# An antibody Fv against a helical surface of an SCP2 domain

The binder covers a largely helical, methionine-rich surface of an SCP2 domain-containing protein from Actinomycetota. It is an antibody Fv, and its residues are labelled heavy or light, with numbering sequential along each chain shown. All structures and binding effects described here are computed rather than measured.

Target sequence: MAKYLTQEWLDEVVRLGQSFPERAGTSARMQYRITNMPAGVEDCWFYWVVDNGKLLEAKIGQDPDPDFTMVVSYADNRLVQEGSLDPNAAFMQGKMKVTGSMAKLMALMPLTASPDYKAIQEQIREITEY

Starting Fv: VH: QVQLLQGGAGLLKPSETLSLTCAVYGGSISDYNWSWIRQPPGKGLEWIGEIKPSGSANYNPSLESRISISVDTSKNQVFLRVRFVTAADTAVYFCSGRYGNDNPYSPYHIWGQGTMVTVSS VL: DIVMTQSPLSLPVTPGEPASISCRSSQSLLDSDGASILVWYLQKPGQAPHLLIYLVRLRFSGVPGRFSGSGSGTDFTLKISRVEVEDVGVYYCMQITLSSATFGQGTKLEIK

Folding the sequences together gives this model.
């Protein structure tokens, strides 16, 4: 079990994400900023590195040169994490705000829609504490 | 869930001013860009224009001189005016909304039921 | 001024079979961020249009998985992998720029 939005949790996500199949051209550096953290804690910054479909790296902090940045509240991102809010619906509703390369975001869609990704998301939920 | 309820004119004479209303329920009018779209009987959809929460509007160039779109935030309503109507303005008129400045890629996804407007020949 | 051209304009289909609708823009829809605001609507008889697909390929909430969008630049396609009777109506593509929006002429899908 790992606490949501900690480095320990991100390490587990990377470990589980290594089972993704290779997907040529599916590469991006994705910055997240989680706002409205519990108890007035400062925004949580973390980033992901996907290389040809494989999750190479996930770290607390700011990437110096992300392809795009996604801003979302703690409450909304938790609903997405828990599977109760569809990510495309969240984007549509303006709950996820994206700046930077839309082309790179769109290139990730086949990965995030895949059965492999959905299976990993289930496993991530099982190991997550809040 | 945001819902739109349309009201206003049915039958007009040439040269009159068409005035339509679109009441917004279940959301703040200032969170959205609002548009009017029309459809002549048996024909396709035609975009009329869009107004942003700031009050800035863009109009279809072919109609621009005759069109105004406005918003009343105190009543949570969107309005369309079309001056000097002719038979060519006969159509079903829809109001529609999309998320405003928070998501510039948001599509029109909120639609009113449509109001039939007939301009006599 | 961007013109959106759909084909075919009439599409008779047997239920259970696939359908494909083409939409072509008179100029590229790519913006500086690499996105295209290309949208697909279905207007069922007697109803307002309702959203199917936006940003070329994103399904709106509640839209069945048999609908998919693809394309880039000036050429876009809506596909229905297995047409159902409920899919009858007129399909419109639409583009949005900073200052305007334009619909295609519509494609009437009907059961033969």
């Amino acid at each position: 079990m790992a606490k949501y939005l900690t480095q320990e949790w991100l390490d587990e996500v990377v470990r589980l994400g290594q089972s993704f199949p290779e997907r040529a051209g599916t590469s991006a550096r994705m910055q997240y900023r989680i706002t409205n953290m519990p108890a007035g804690v400062e925004d949580c910054w973390f980033y992901w590195v996907v290389d040809n479909g494989k999750l190479l790296e996930a770290k607390i902090g700011q990437d110096p040169d992300p392809d795009f940045t996604m801003v979302v509240s703690y409450a909304d991102n938790r609903l997405v994490q828990e599977g109760s809010l569809d990510p495309n619906a969240a984007f549509m509703q303006g709950k996820m705000k994206v700046t930077g390369s839309m082309a790179k975001l769109m290139a990730l869609m086949p990965l995030t829609a895949s059965p492999d990704y959905k299976a990993i998301q289930e496993q991530i939920r099982e190991i997550t504490e809040y | 869930q945001v819902q739109l309820l349309q009201g206003g004119a049915g039958l007009l004479k040439p040269s009159e001013t068409l005035s339509l209303t679109c009441a917004v329920y279940g959301g703040s009018i200032s969170d959205y860009n609002w548009s009017w779209i029309r459809q002549p009987p048996g024909k396709g959809l035609e975009w009329i224009g869009e107004i942003k929460p700031s009050g800035s509007a863009n109009y279809n160039p072919s109609l621009e001189s005759r069109i105004s779109i406005s918003v009343d935030t105190s009543k949570n309503q969107v309005f369309l005016r079309v001056r000097f109507v002719t038979a060519a303005d006969t159509a079903v008129y829809f109001c529609s909304g999309r998320y405003g400045n928070d998501n510039p890629y948001s599509p029109y996804h909120i639609w009113g039921q449509g109001t039939m407007v007939t301009v006599s020949s | 001024d961007i013109v959106m051209t759909q084909s075919p304009l009439s599409l008779p289909v047997t239920p259970g079979e696939p359908a494909s609708i083409s939409c072509r823009s008179s100029q590229s829809l790519l913006d500086s961020d690499g996105a295209s605001i290309l949208v697909w609507y279905l207007q069922k008889p007697g109803q307002a249009p309702h959203l199917l697909i936006y940003l070329v390929r994103l399904r709106f909430s509640g839209v069945p998985g048999r609908f998919s969008g693809s394309g880039s630049g000036t050429d876009f396609t809506l596909k229905i992998s297995r047409v159902e009777v409920e899919d009858v109506g007129v399909y419109y593509c639409m583009q949005i720029t900073l200052s305007s929006a334009t619909f295609g002429q519509g494609t009437k899908l009907e059961i033969k």

Each candidate is made from, and compared with, the parent sequence, meaning the best design so far.

## CDR-L1 and CDR-H3 around target M102

Candidate 1 is heavy N33->H + light D33->N. Heavy N33 makes no stable target contact, while light D33 forms backbone-to-backbone hydrogen bonds with target M102 and A103 and rests against M102. With both substitutions in place, predicted binding is stronger, and this becomes the parent sequence. Contacts at both positions are unchanged, so they do not explain the gain, and neither substitution can be credited alone.

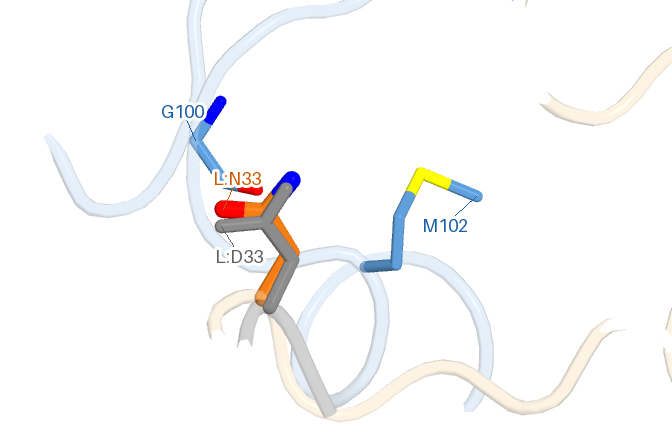
Light D33->N beside target G100 and M102, with the old side chain gray, the new one orange and target residues blue. In every panel, a dashed line is a polar contact in that particular model; the text counts only contacts that most of the models share.

Candidate 2 is heavy Y105->R + heavy S106->T. The tyrosine lies against target F91 and M102, and the serine grazes M92. If this pair is introduced, binding is predicted to weaken greatly, so it is not kept. The binder adopts a different pose, in which the arginine only brushes target M106 and the threonine meets F91 and M106. A charged side chain may be a poor replacement for an aromatic ring on this nonpolar patch.

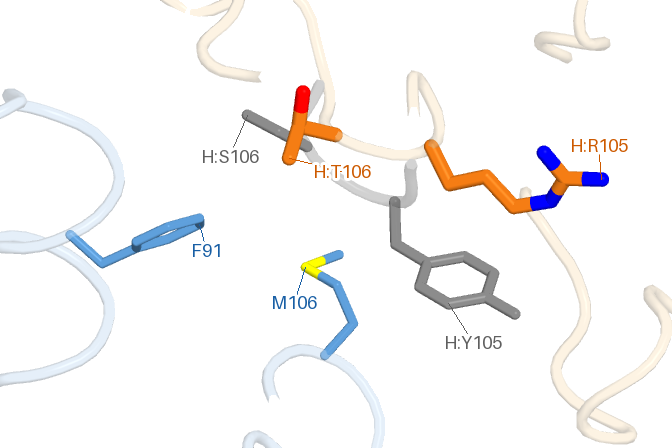
Heavy Y105->R + heavy S106->T near target F91 and M106, with the old binder laid onto the new pose.

Candidate 3, heavy Y105->K + light N33->I, replaces the same tyrosine and the asparagine bonded to target M102 and A103. It is predicted to be strongly affinity-reducing and is set aside. No reliable pose emerges. Charge beside target F91 could be responsible, as could a branched isoleucine disturbing the backbone pairing.

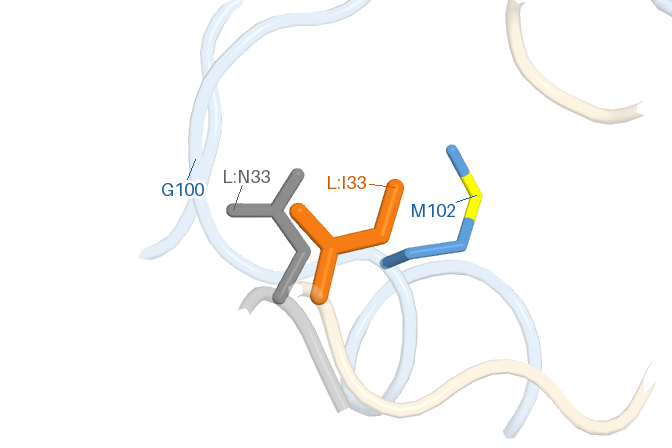
Light N33->I beside target G100 and M102.

## CDR-L2 and the target helices

Candidate 4 is light R57->M + light I96->S. The arginine contacts target M106, and the isoleucine has no persistent target contact. The predicted effect is stronger binding, and both substitutions enter the parent sequence. Light M57 reaches target M106, M109 and P110, while light S96 remains unengaged. Elsewhere, heavy N101 gains a hydrogen bond to the target M92 backbone, and light L58 loses contact with target M106. A flexible, uncharged methionine plausibly suits these hydrophobic neighbours, although its contribution is not isolated.

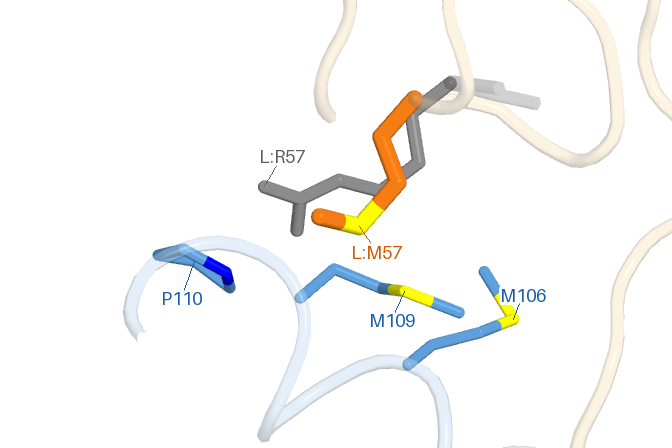
Light R57->M with target M106, M109 and P110.

Candidate 5 is heavy D102->H + heavy Y105->F + light L58->D. On the target, the aspartate grazes K97, the tyrosine contacts F91 and M102, and the leucine meets M109. Edited this way, the binder is expected to bind far less strongly, and the parent sequence stands. The variant cannot be placed with confidence. Phenylalanine preserves the ring, so a carboxylate beside target M109 is a reasonable suspect, but the lost hydroxyl or the new histidine may also matter.

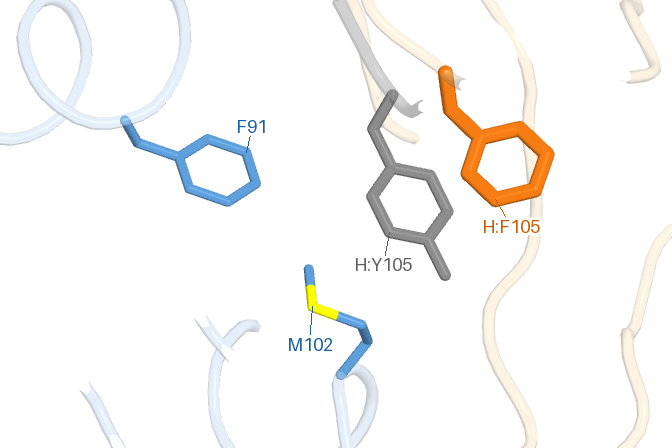
Heavy Y105->F near target F91 and M102, with the variant laid onto the earlier design's pose.

Candidate 6 is heavy Y99->R + light L58->N. The tyrosine sits against target M92 and Q93, and the leucine against M109. With these substitutions in place, modelled binding is much weaker, and they are dropped. The pose is uncertain, but both put a strongly polar group where a target methionine is covered, which probably costs hydrophobic contact.

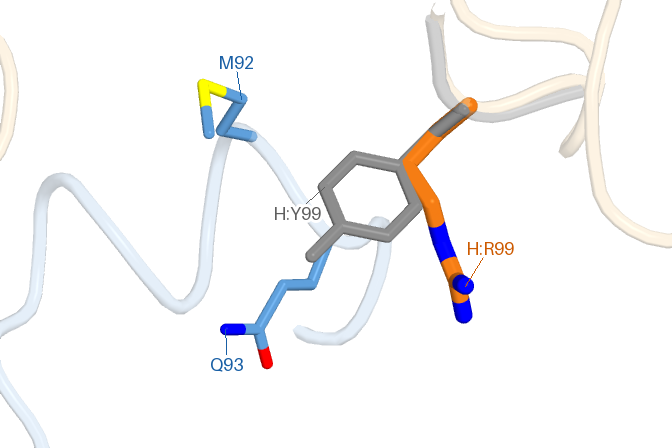
Heavy Y99->R near target M92 and Q93, with the variant superimposed on the earlier design's pose.

## Both chains around target F91 and M92

Candidate 7 is heavy N101->D + heavy Y105->L. The asparagine hydrogen-bonds to the backbone of target M92 and Q93 and touches G94, while the tyrosine covers F91 and M102. If the pair is introduced, predicted binding weakens sharply, so it is discarded. There is no dependable pose to inspect. Aspartate lacks the side-chain hydrogen-bond donor of asparagine and may be repelled by backbone carbonyls, possibly compounding the loss of the ring.

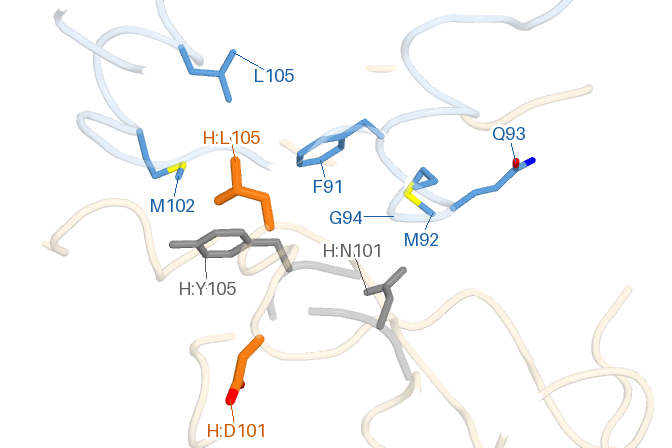
Heavy N101->D + heavy Y105->L among target F91, M92, Q93, G94 and M102.

Candidate 8, light L55->M + light F60->W, changes residues that contact target F91 and M92, respectively. It is classed as strongly affinity-reducing in the prediction and is not retained. The methionine now meets target M92 and M106, and the tryptophan finds no lasting contact. Heavy P107 and heavy H109 lose target M92, and light N33 loses its bond to target A103. The longer or bulkier side chains may disturb the seating of both chains.

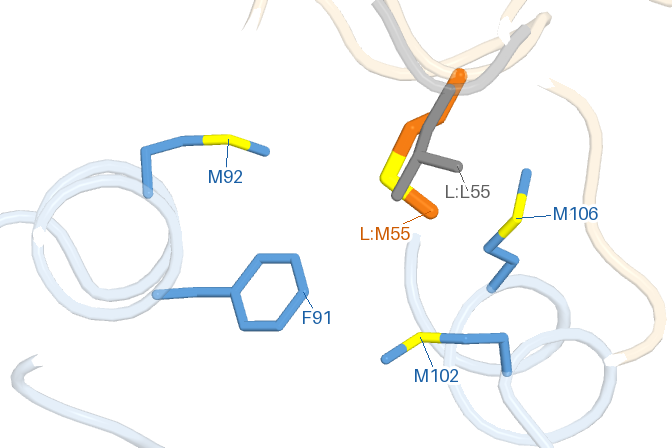
Light L55->M with target F91, M92, M102 and M106.

Candidate 9 is heavy Y105->L + light G34->N. The tyrosine rests on target F91 and M102, and the glycine skims A103. The computed effect is much weaker binding, leaving the parent sequence unchanged. Leucine still touches both of the tyrosine's partners, while light N34 has no stable contact. However, heavy N103 loses its hydrogen bond to the target F91 backbone, and light N33 loses its packing against target M102 and its bond to A103. The ring's shape, the glycine's backbone freedom, or both may help position these neighbours.

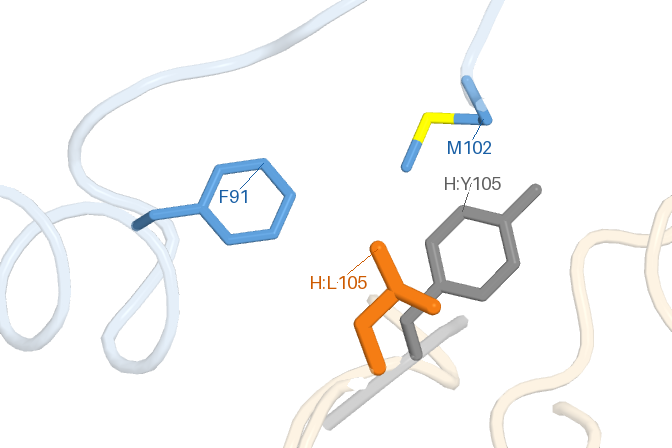
Heavy Y105->L beside target F91 and M102.

Candidate 10 is light N33->Y + light Y54->V. The asparagine pairs with the backbone of target M102 and A103, while the tyrosine, a framework residue, bonds to the N88 backbone and contacts M92. So edited, the binder is predicted to bind far less strongly, and the pair is dropped. No trustworthy pose results. Valine cannot form a side-chain hydrogen bond, and a ring at light position 33 may crowd the backbone pairing.

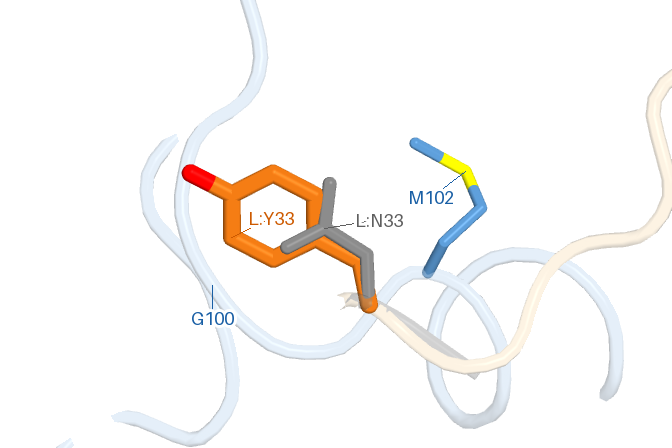
Light N33->Y beside target G100 and M102.

## The surrounding loops and target M92

Candidate 11 is heavy S106->A + light L30->V + light S100->P. Heavy S106 grazes target M92, and the other two lack steady contacts. With all three in place, predicted binding is about the same, and the parent sequence is retained. The alanine likewise grazes target M92, suggesting that the serine hydroxyl matters little. The valine and proline stay unengaged, and light L58 regains target M106 without evident benefit.

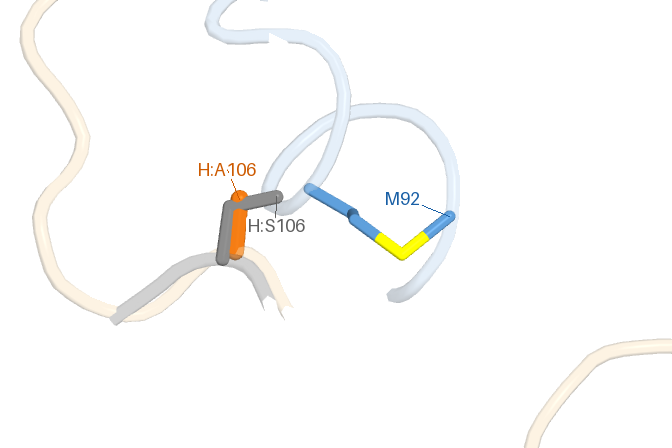
Heavy S106->A beside target M92.

Candidate 12 is heavy P53->N + light S36->N + light T97->L, all at positions without stable target contact. If these are introduced, binding is expected to improve, and the result becomes the parent sequence. The new residues do not engage the target either, but light L58 regains target M106 and the light R59 backbone forms a hydrogen bond to target N88. An indirect adjustment of the loops is possible, though it cannot be assigned to one substitution.

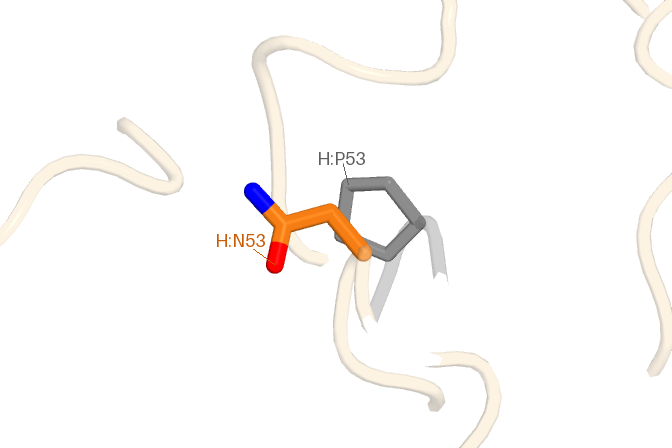
Heavy P53->N, with no target residue close enough to be drawn.

Candidate 13, heavy S54->D + light S100->P, replaces two serines that have no persistent target contact. It is predicted to be affinity-neutral and is not carried forward. Neither new residue engages the target. The bond from light R59 to target N88 disappears, which suggests that it does not by itself account for the preceding gain.

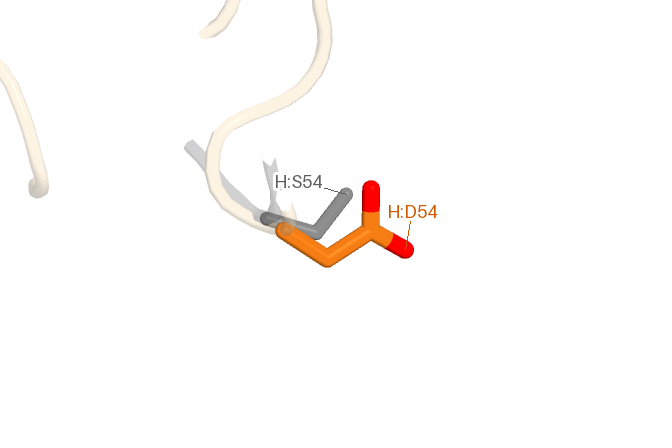
Heavy S54->D, with no target residue near enough to show.

Candidate 14 is light I37->L + light F60->H. The isoleucine makes no lasting target contact, and the phenylalanine lies against target M92. The expected effect is binding that is neither stronger nor weaker, so the parent sequence stands. The leucine remains unengaged and the histidine keeps the contact with target M92, implying that a compact ring suffices here.

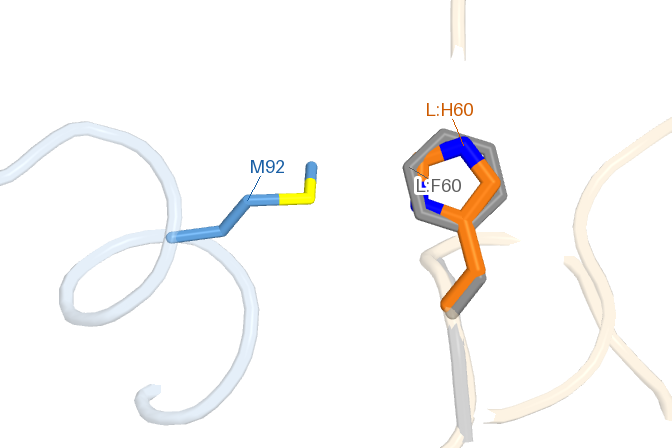
Light F60->H beside target M92.

## The whole interface

The best design is candidate 12, which is predicted to bind far better than the starting Fv and has a confidently modelled interface. It carries heavy N33->H + heavy P53->N + light D33->N + light S36->N + light R57->M + light I96->S + light T97->L.

Final Fv: VH: QVQLLQGGAGLLKPSETLSLTCAVYGGSISDYHWSWIRQPPGKGLEWIGEIKNSGSANYNPSLESRISISVDTSKNQVFLRVRFVTAADTAVYFCSGRYGNDNPYSPYHIWGQGTMVTVSS VL: DIVMTQSPLSLPVTPGEPASISCRSSQSLLDSNGANILVWYLQKPGQAPHLLIYLVMLRFSGVPGRFSGSGSGTDFTLKISRVEVEDVGVYYCMQSLLSSATFGQGTKLEIK

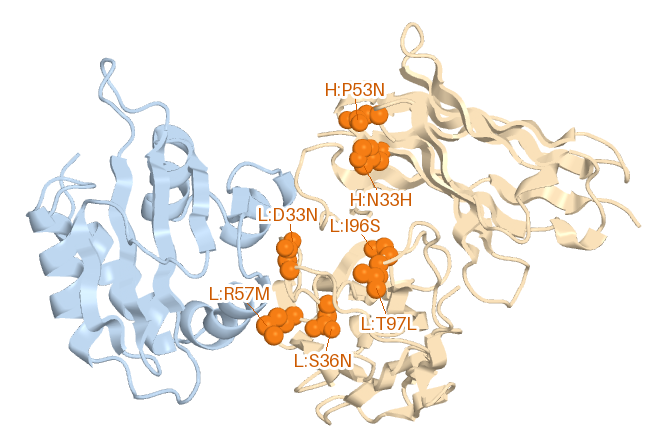
The final complex, with the target pale blue, the binder pale orange and side chains that differ from the start as orange spheres.

The predictions favor aromatic and nonpolar cover for the target's methionines and F91. Heavy Y99, heavy P107, heavy H109, light Y54 and a compact ring at light position 60 surround target M92. Light L55 meets target F91, heavy Y105 and light A35 cover target M102, and light M57 and light L58 lie against target M106 and M109. Hydrogen bonds to the target backbone complete the fit, favoring asparagine at heavy positions 101 and 103 and light position 33, and tyrosine at light position 54.

The predictions disfavor candidates that put charged or strongly polar residues at heavy Y99 or light L58, put large hydrophobic residues at light N33, or enlarge light L55 and light F60 together. Every candidate replacing heavy Y105 is also predicted to bind much more weakly. Because substitutions always come in combination, these preferences are inferences. Positions without direct contact appear more tolerant and can accompany predicted gains.